Target, small nuclear ribonucleoprotein E from Teleostei: MAYRGQGQKVQKVMVQPINLIFRYLQNRSRIQVWLYEQVNMRIEGCIIGFDEYMNLVLDDAEEVHMKTKNRKPLGRIMLKGDNITLLQSVSN

Starting nanobody, numbered sequentially along the chain: QVQLQESGGGLVQAGGSLRLSCAASGITLRSNMLAWYRQTPGKQRERIAIISTGGNTLYVDSVKGRFTISRDDAKNTMYLQMNSLIPEDTAVYYCNLLKKLEYTAEDFWGRGTQVTVSS

Predicted starting complex, target first:
């Protein structure tokens, strides 16, 4: 699936997802994952694996509700790459 | 039953080399992510090298340029070539296979092999 749908090249000045994943794996960073069409909840966890389709395996994962700040433990999960819109480091 | 068996560890002088092997049975390596970890007493296991299903590799800075992870899916075996060894590389080395499942993943571990680097 293309990163951008309509008429634009996906490879211009965009940051490569593989390089970002490498950085998070190398630093052992806990990350927050933004999901497609989901504004009220994000997933946090530590990346422990990935594949060539950008599916991610997260360990110690949690649902984080953005308004209430409630957290629901998820354990180890695999997130499908096409549901991920953004990865960012949690400042810890 | 899935088993991972490391071999190739031992005692080596600083500056030397070792090649570790991890043979798998009961599971194919081909579709799964593989890694080498190491552990010193009193510390948590550290992932030092990873090789993806597509063959991309990643190393922690302390071993980059000295260690090389590889896989031979036809022999169902993973390797770690360790060159320019230093005493700080002394640890138990574990192979790890991360088996992808539909909604999660399952770790498999070897029993570990000791590497001791003398000065």

All structures and binding effects described here are computed predictions, not laboratory measurements.

## Design 1

Is there any binding benefit from M33Q? Yes, a large predicted benefit. In the binder's CDR1, Met33 rests against target Gly49, whereas Gln33 hydrogen-bonds to the backbone of target Ile48 and Phe50. An amide can both donate and accept hydrogen bonds, which probably suits this exposed strand. This design becomes the incumbent, the best so far and the basis for further substitutions.

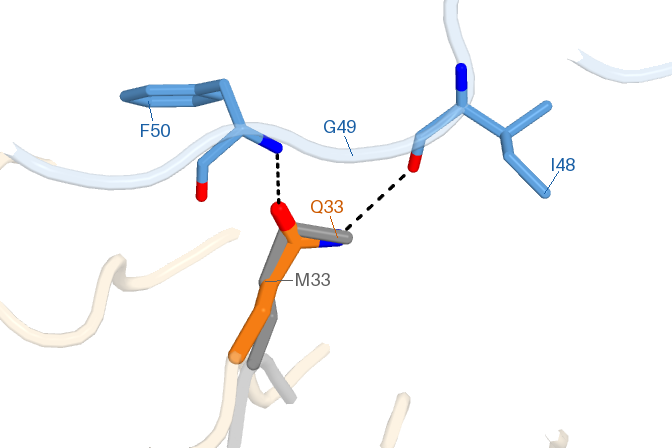
M33Q beside target Ile48, Gly49 and Phe50, with the old side chain gray, the new one orange and target residues blue. Each close-up shows one of several predicted models, with close polar atoms joined by dashes; the text follows the consensus of the predictions, so the two can differ.

## Design 2

Could you tell me whether L58N improves affinity? No, predicted affinity drops. In CDR2, Leu58 packs against target Phe22 and Gln26. Asn58 keeps the first contact and hydrogen-bonds to Gln26, but binder Asp61 loses its own bond to that residue. Despite new contacts elsewhere, a polar group seems a poor fit here, and Leu58 stays.

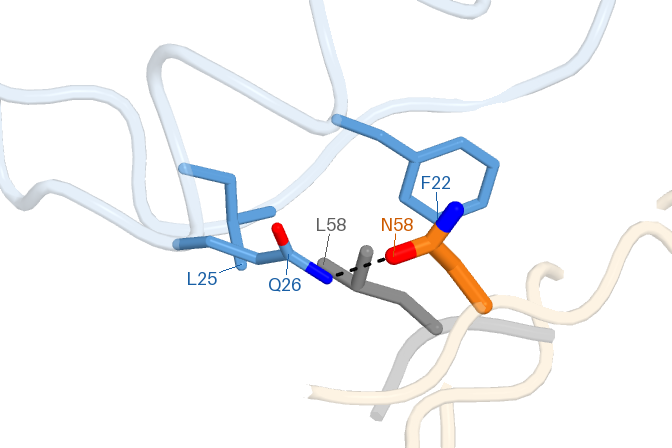
L58N with target Phe22, Leu25 and Gln26.

## Design 3

Is the D107Q variant worse at binding than the incumbent? Yes, it is predicted to be far worse. Asp107 in CDR3 forms a salt bridge with target Arg76, while neutral Gln107 merely lies against it. The lost charge pairing is the likely cause, and Asp107 is retained.

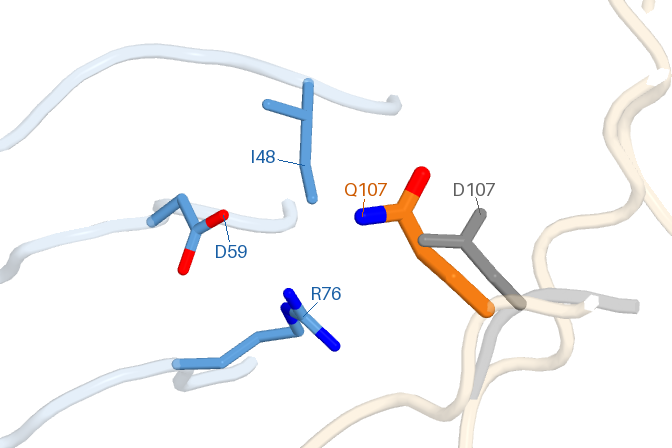
D107Q with target Ile48, Asp59 and Arg76.

## Design 4

Is binding tighter or looser after Q33L? Much looser, as modelled. Leucine's side chain cannot make the hydrogen bonds that Gln33 forms with the target backbone, which may be why no reliable bound arrangement emerges. Gln33 stays.

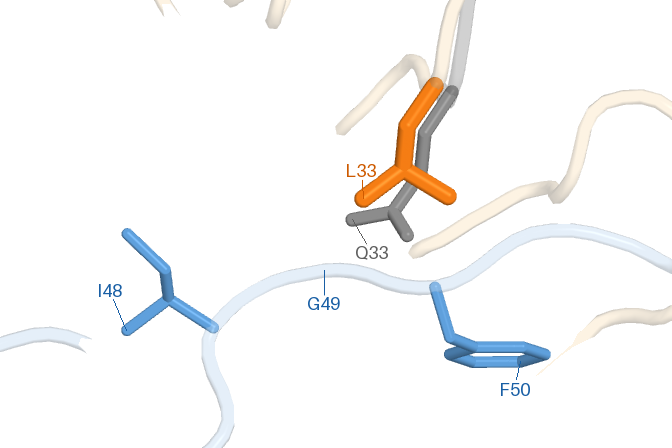
Q33L with target Ile48, Gly49 and Phe50.

## Design 5

What's the binding verdict on Y59D? Indifferent, with no real change predicted. The backbone of CDR2's Tyr59 hydrogen-bonds to target Gln26, which Asp59 only grazes, and binder Lys100 loses its packing against target Asp51. Neither loss seems to matter much, and the incumbent stands.

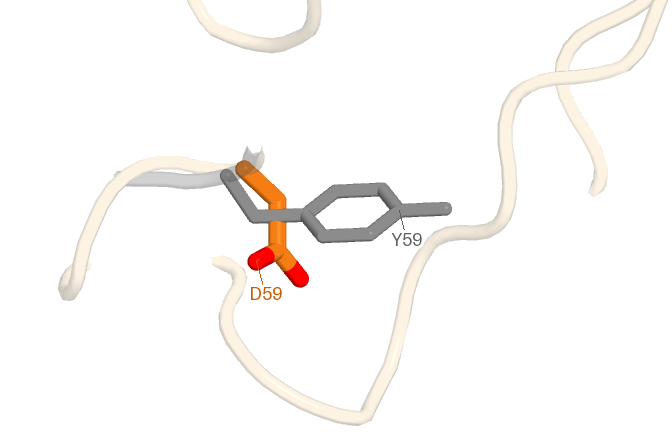
Y59D, with no target residue near enough to draw.

## Design 6

Does L98Q bring any binding benefit? None. It is a large predicted liability. Leu98 in CDR3 sits against target Ile48 and Val57, and with Gln98 the complex cannot be modelled with confidence. An amide probably pays to shed its water on this hydrophobic patch and gains little in return. Leu98 remains.

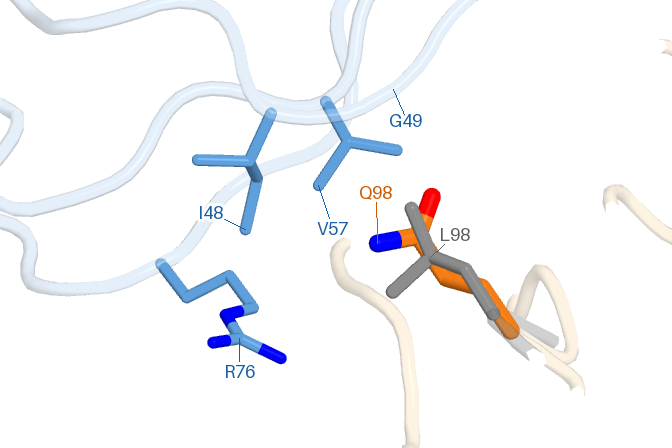
L98Q with target Ile48, Gly49, Val57 and Arg76.

## Design 7

Would you say K100M improves affinity for the target? Yes, predicted affinity improves. Lys100 in CDR3 touches target Asp51 and Val57 and forms a salt bridge with Asp51. Met100 gives up the bridge but keeps both contacts and adds target Phe50, Asn55 and Met78. The broader packing appears to outweigh both that loss and the disappearance of binder Asp61's bond to target Gln26. Met100 is carried forward.

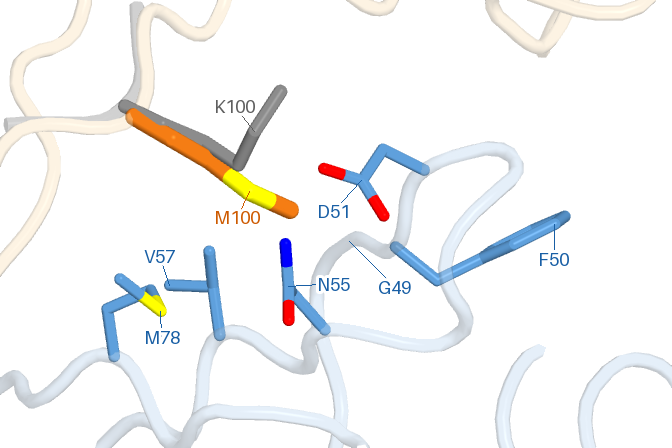
K100M with target Phe50, Asp51, Asn55, Val57 and Met78.

## Design 8

Does the Q33E variant bind worse than the incumbent? Yes, far worse in the prediction. Glu33 keeps the hydrogen bond to target Phe50's backbone but loses the one to Ile48, plausibly because a carboxylate can only accept. Binder Arg47 picks up a bond to that Ile48 backbone, but binder Ser52 and Met100 lose packing. Gln33 is kept.

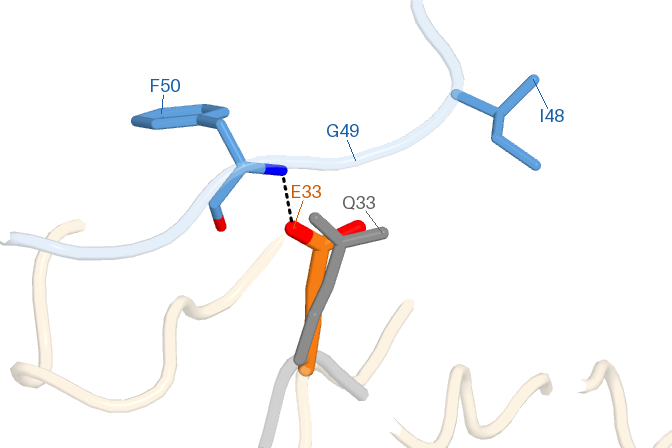
Q33E with target Ile48, Gly49 and Phe50.

## Design 9

Does M100T make binding tighter or looser? Looser, by prediction. Met100 spans target Phe50, Asp51, Asn55, Val57 and Met78, while Thr100 touches only Met78. Threonine is probably too short to fill the site, so Met100 remains.

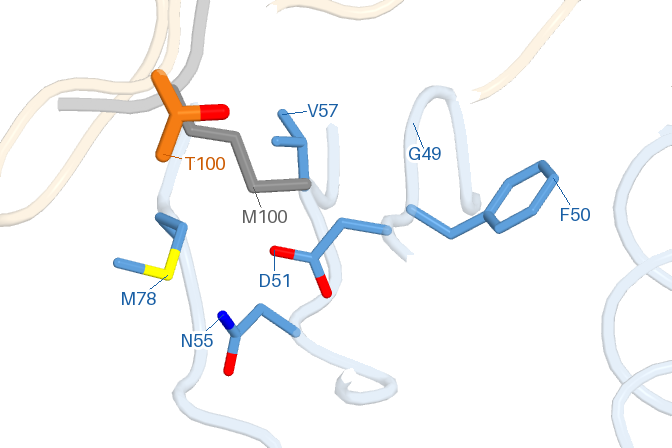
M100T with target Phe50, Asp51, Asn55, Val57 and Met78.

## Design 10

What's the verdict on Y103N? Indifferent: computed binding is about the same. Tyr103 in CDR3 bonds to target Met78 backbone to backbone, and Asn103 does likewise while also touching target Ala2. The bond does not involve the side chain, which may explain the tolerance. The incumbent keeps Tyr103.

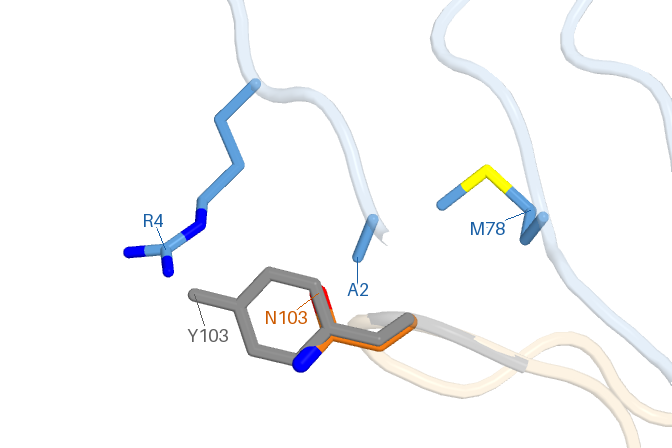
Y103N with target Ala2, Arg4 and Met78.

## Design 11

Is any binding benefit expected from L98I? None, and the predicted cost is large. Binder Leu98 contacts both Ile48 and Val57 on the target, but Ile98 reaches only Ile48. Isoleucine is the same size yet branches nearer the backbone, suggesting that shape matters here as well as hydrophobicity. Leu98 stays.

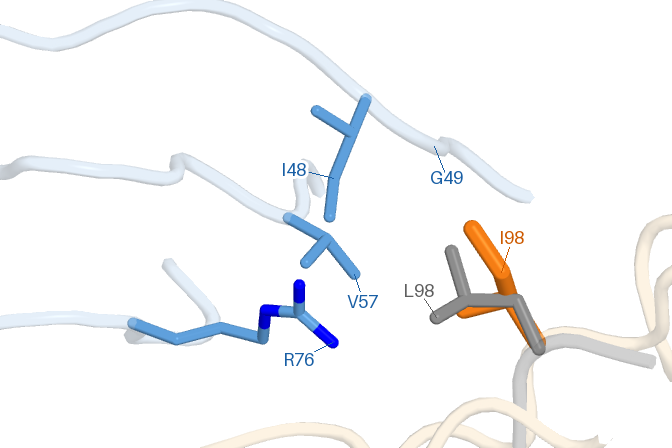
L98I with target Ile48, Gly49, Val57 and Arg76.

## Design 12

Can you tell me whether Q33Y improves affinity? No, predicted affinity drops sharply, and no dependable binding mode is found. Tyrosine's bulky ring is probably unable to reproduce the way Gln33 bonds to the backbone of target Ile48 and Phe50. The incumbent is unchanged.

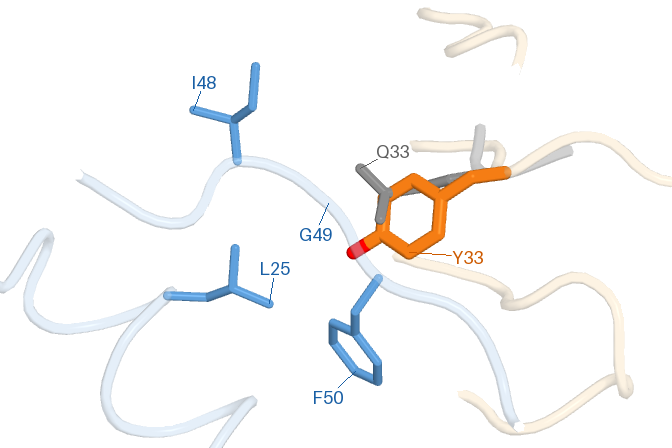
Q33Y with target Leu25, Ile48, Gly49 and Phe50.

## Design 13

Is the S52Q variant a worse binder than the incumbent? Yes, it is computed to be much worse. Ser52 in CDR2 and its replacement both lie against target Phe50, and binder Gln44 even gains a hydrogen bond to target Arg28. The contacts do not explain the drop, though crowding is possible. Ser52 is retained.

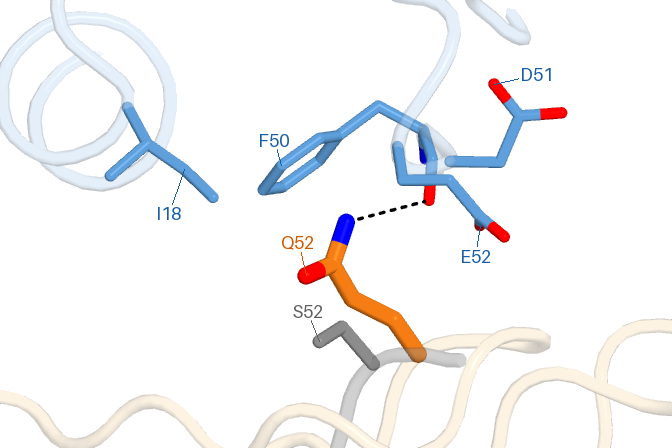
S52Q with target Ile18, Phe50, Asp51 and Glu52.

## Design 14

Is binding tighter or looser with Y59L? Neither, really, as predicted. In the current incumbent, Tyr59 only brushes target Gln26. Leu59 makes no persistent target contact, and binder Arg47 stops packing against target Leu25. As with Y59D, this side chain seems peripheral, and Tyr59 stays.

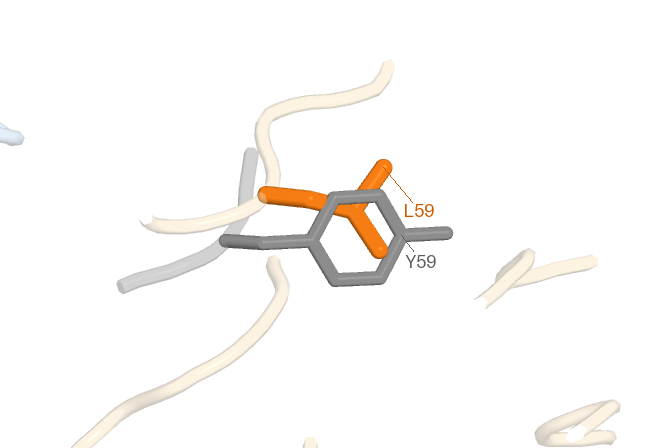
Y59L, with no target residue close enough to show.

## Design 15

What's the binding verdict on L58V? Favorable, with stronger binding predicted. Val58 keeps Leu58's contacts with target Phe22 and Gln26 and adds Leu25. Binder Asp61 regains its hydrogen bond to Gln26, although binder Arg47 no longer packs on Leu25. The compact hydrophobic side chain may sit more snugly against this helix. This design becomes the incumbent.

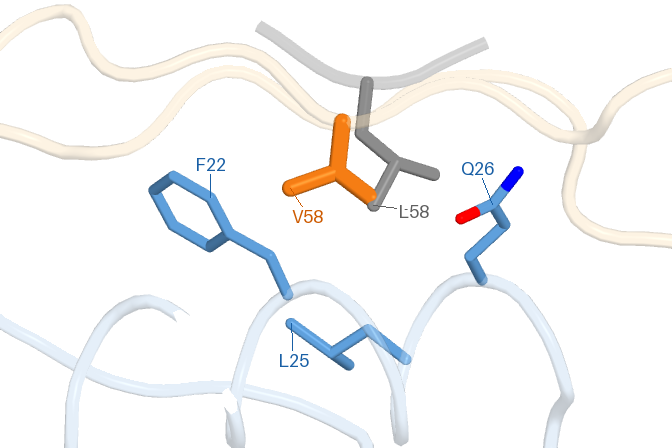
L58V with target Phe22, Leu25 and Gln26.

## Design 16

Does S52T offer any binding benefit? None. It is a predicted liability. Thr52 touches target Phe50 just as Ser52 does, so the contacts give no reason. Together with S52Q, the result suggests little room for anything larger than serine, which stays.

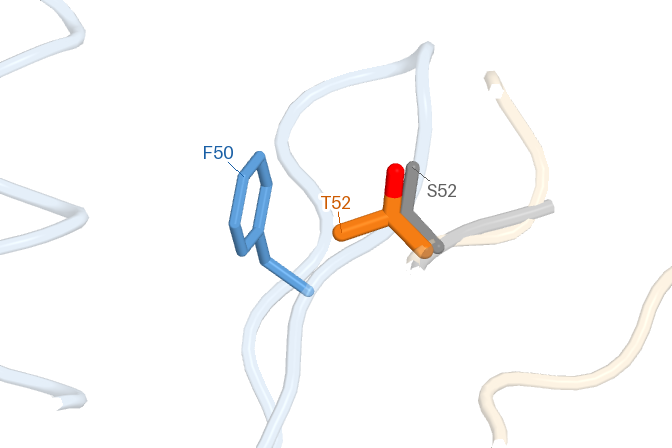
S52T with target Phe50.

## Design 17

Would you tell me whether V58N improves affinity? No, modelled affinity falls. Val58 covers target Phe22, Leu25 and Gln26, but Asn58 keeps only Phe22. New packing by binder Ile50, Thr53 and Asn56 evidently does not compensate. Asparagine now trails both leucine and valine, pointing to a hydrophobic preference, and Val58 remains.

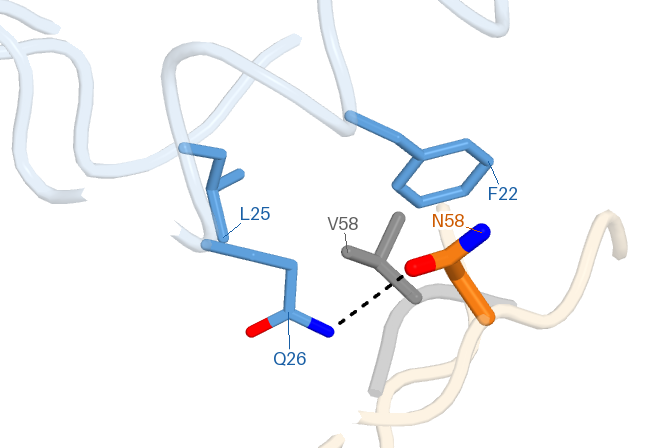
V58N with target Phe22, Leu25 and Gln26.

## Design 18

Is the E106W variant worse at binding than the incumbent? Yes, it is predicted to be worse. Glu106 in CDR3 and Trp106 both make only glancing contact with target Arg76, so the contacts leave the result unexplained. Removing a negative charge near that arginine may contribute. Glu106 is kept.

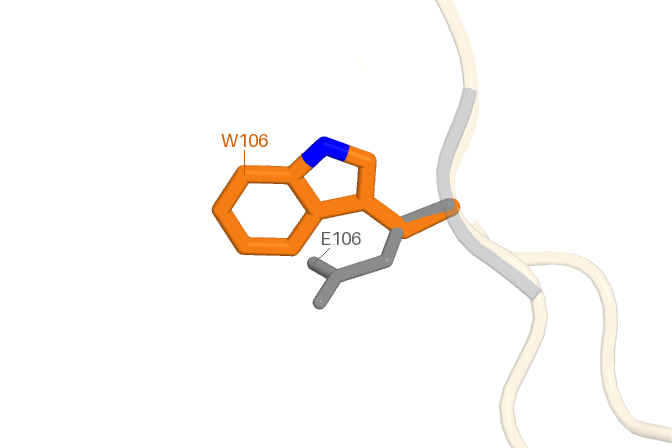
E106W, with no target residue within drawing range.

## What the predictions favor

The best design overall is design 15, which combines M33Q, K100M and L58V. It has a confidently modelled interface and is predicted to bind far better than the starting nanobody.

Final sequence: QVQLQESGGGLVQAGGSLRLSCAASGITLRSNQLAWYRQTPGKQRERIAIISTGGNTVYVDSVKGRFTISRDDAKNTMYLQMNSLIPEDTAVYYCNLLKMLEYTAEDFWGRGTQVTVSS

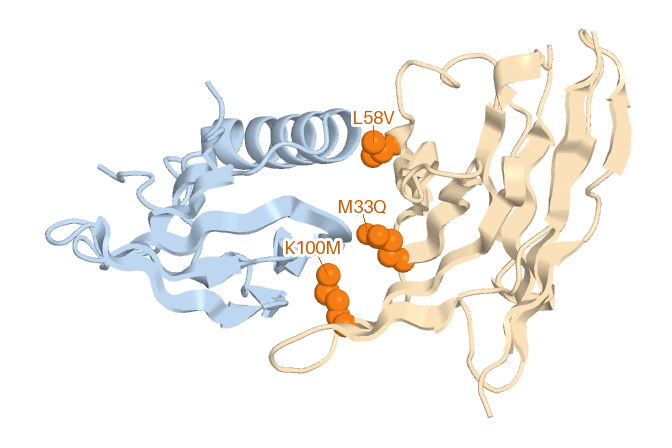
The whole final complex, with the target pale blue, the binder pale orange and the side chains that differ from the start as orange spheres.

Along the target's strands, the predictions favor glutamine at binder position 33, bonding to the backbone of Ile48 and Phe50. They favor leucine at 98, bridging target Ile48 and Val57, and a long, flexible, nonpolar methionine at 100, reaching from target Phe50 to Met78. Binder position 52 does best with a small serine against Phe50.

On the helix bearing target Phe22, Leu25 and Gln26, a compact hydrophobic valine is preferred at binder position 58, supported by hydrogen bonds from framework Arg47 and Asp61. Target Arg76 calls for a negative partner at binder position 107, and glutamate is better left at 106. Binder positions 59 and 103 tolerate the substitutions tried, but offer no predicted gain.

The changes to avoid are nonpolar, aromatic or acidic replacements for Gln33, glutamine or isoleucine at 98, a short threonine at 100, larger side chains at 52, asparagine at 58 and loss of the charge at 107.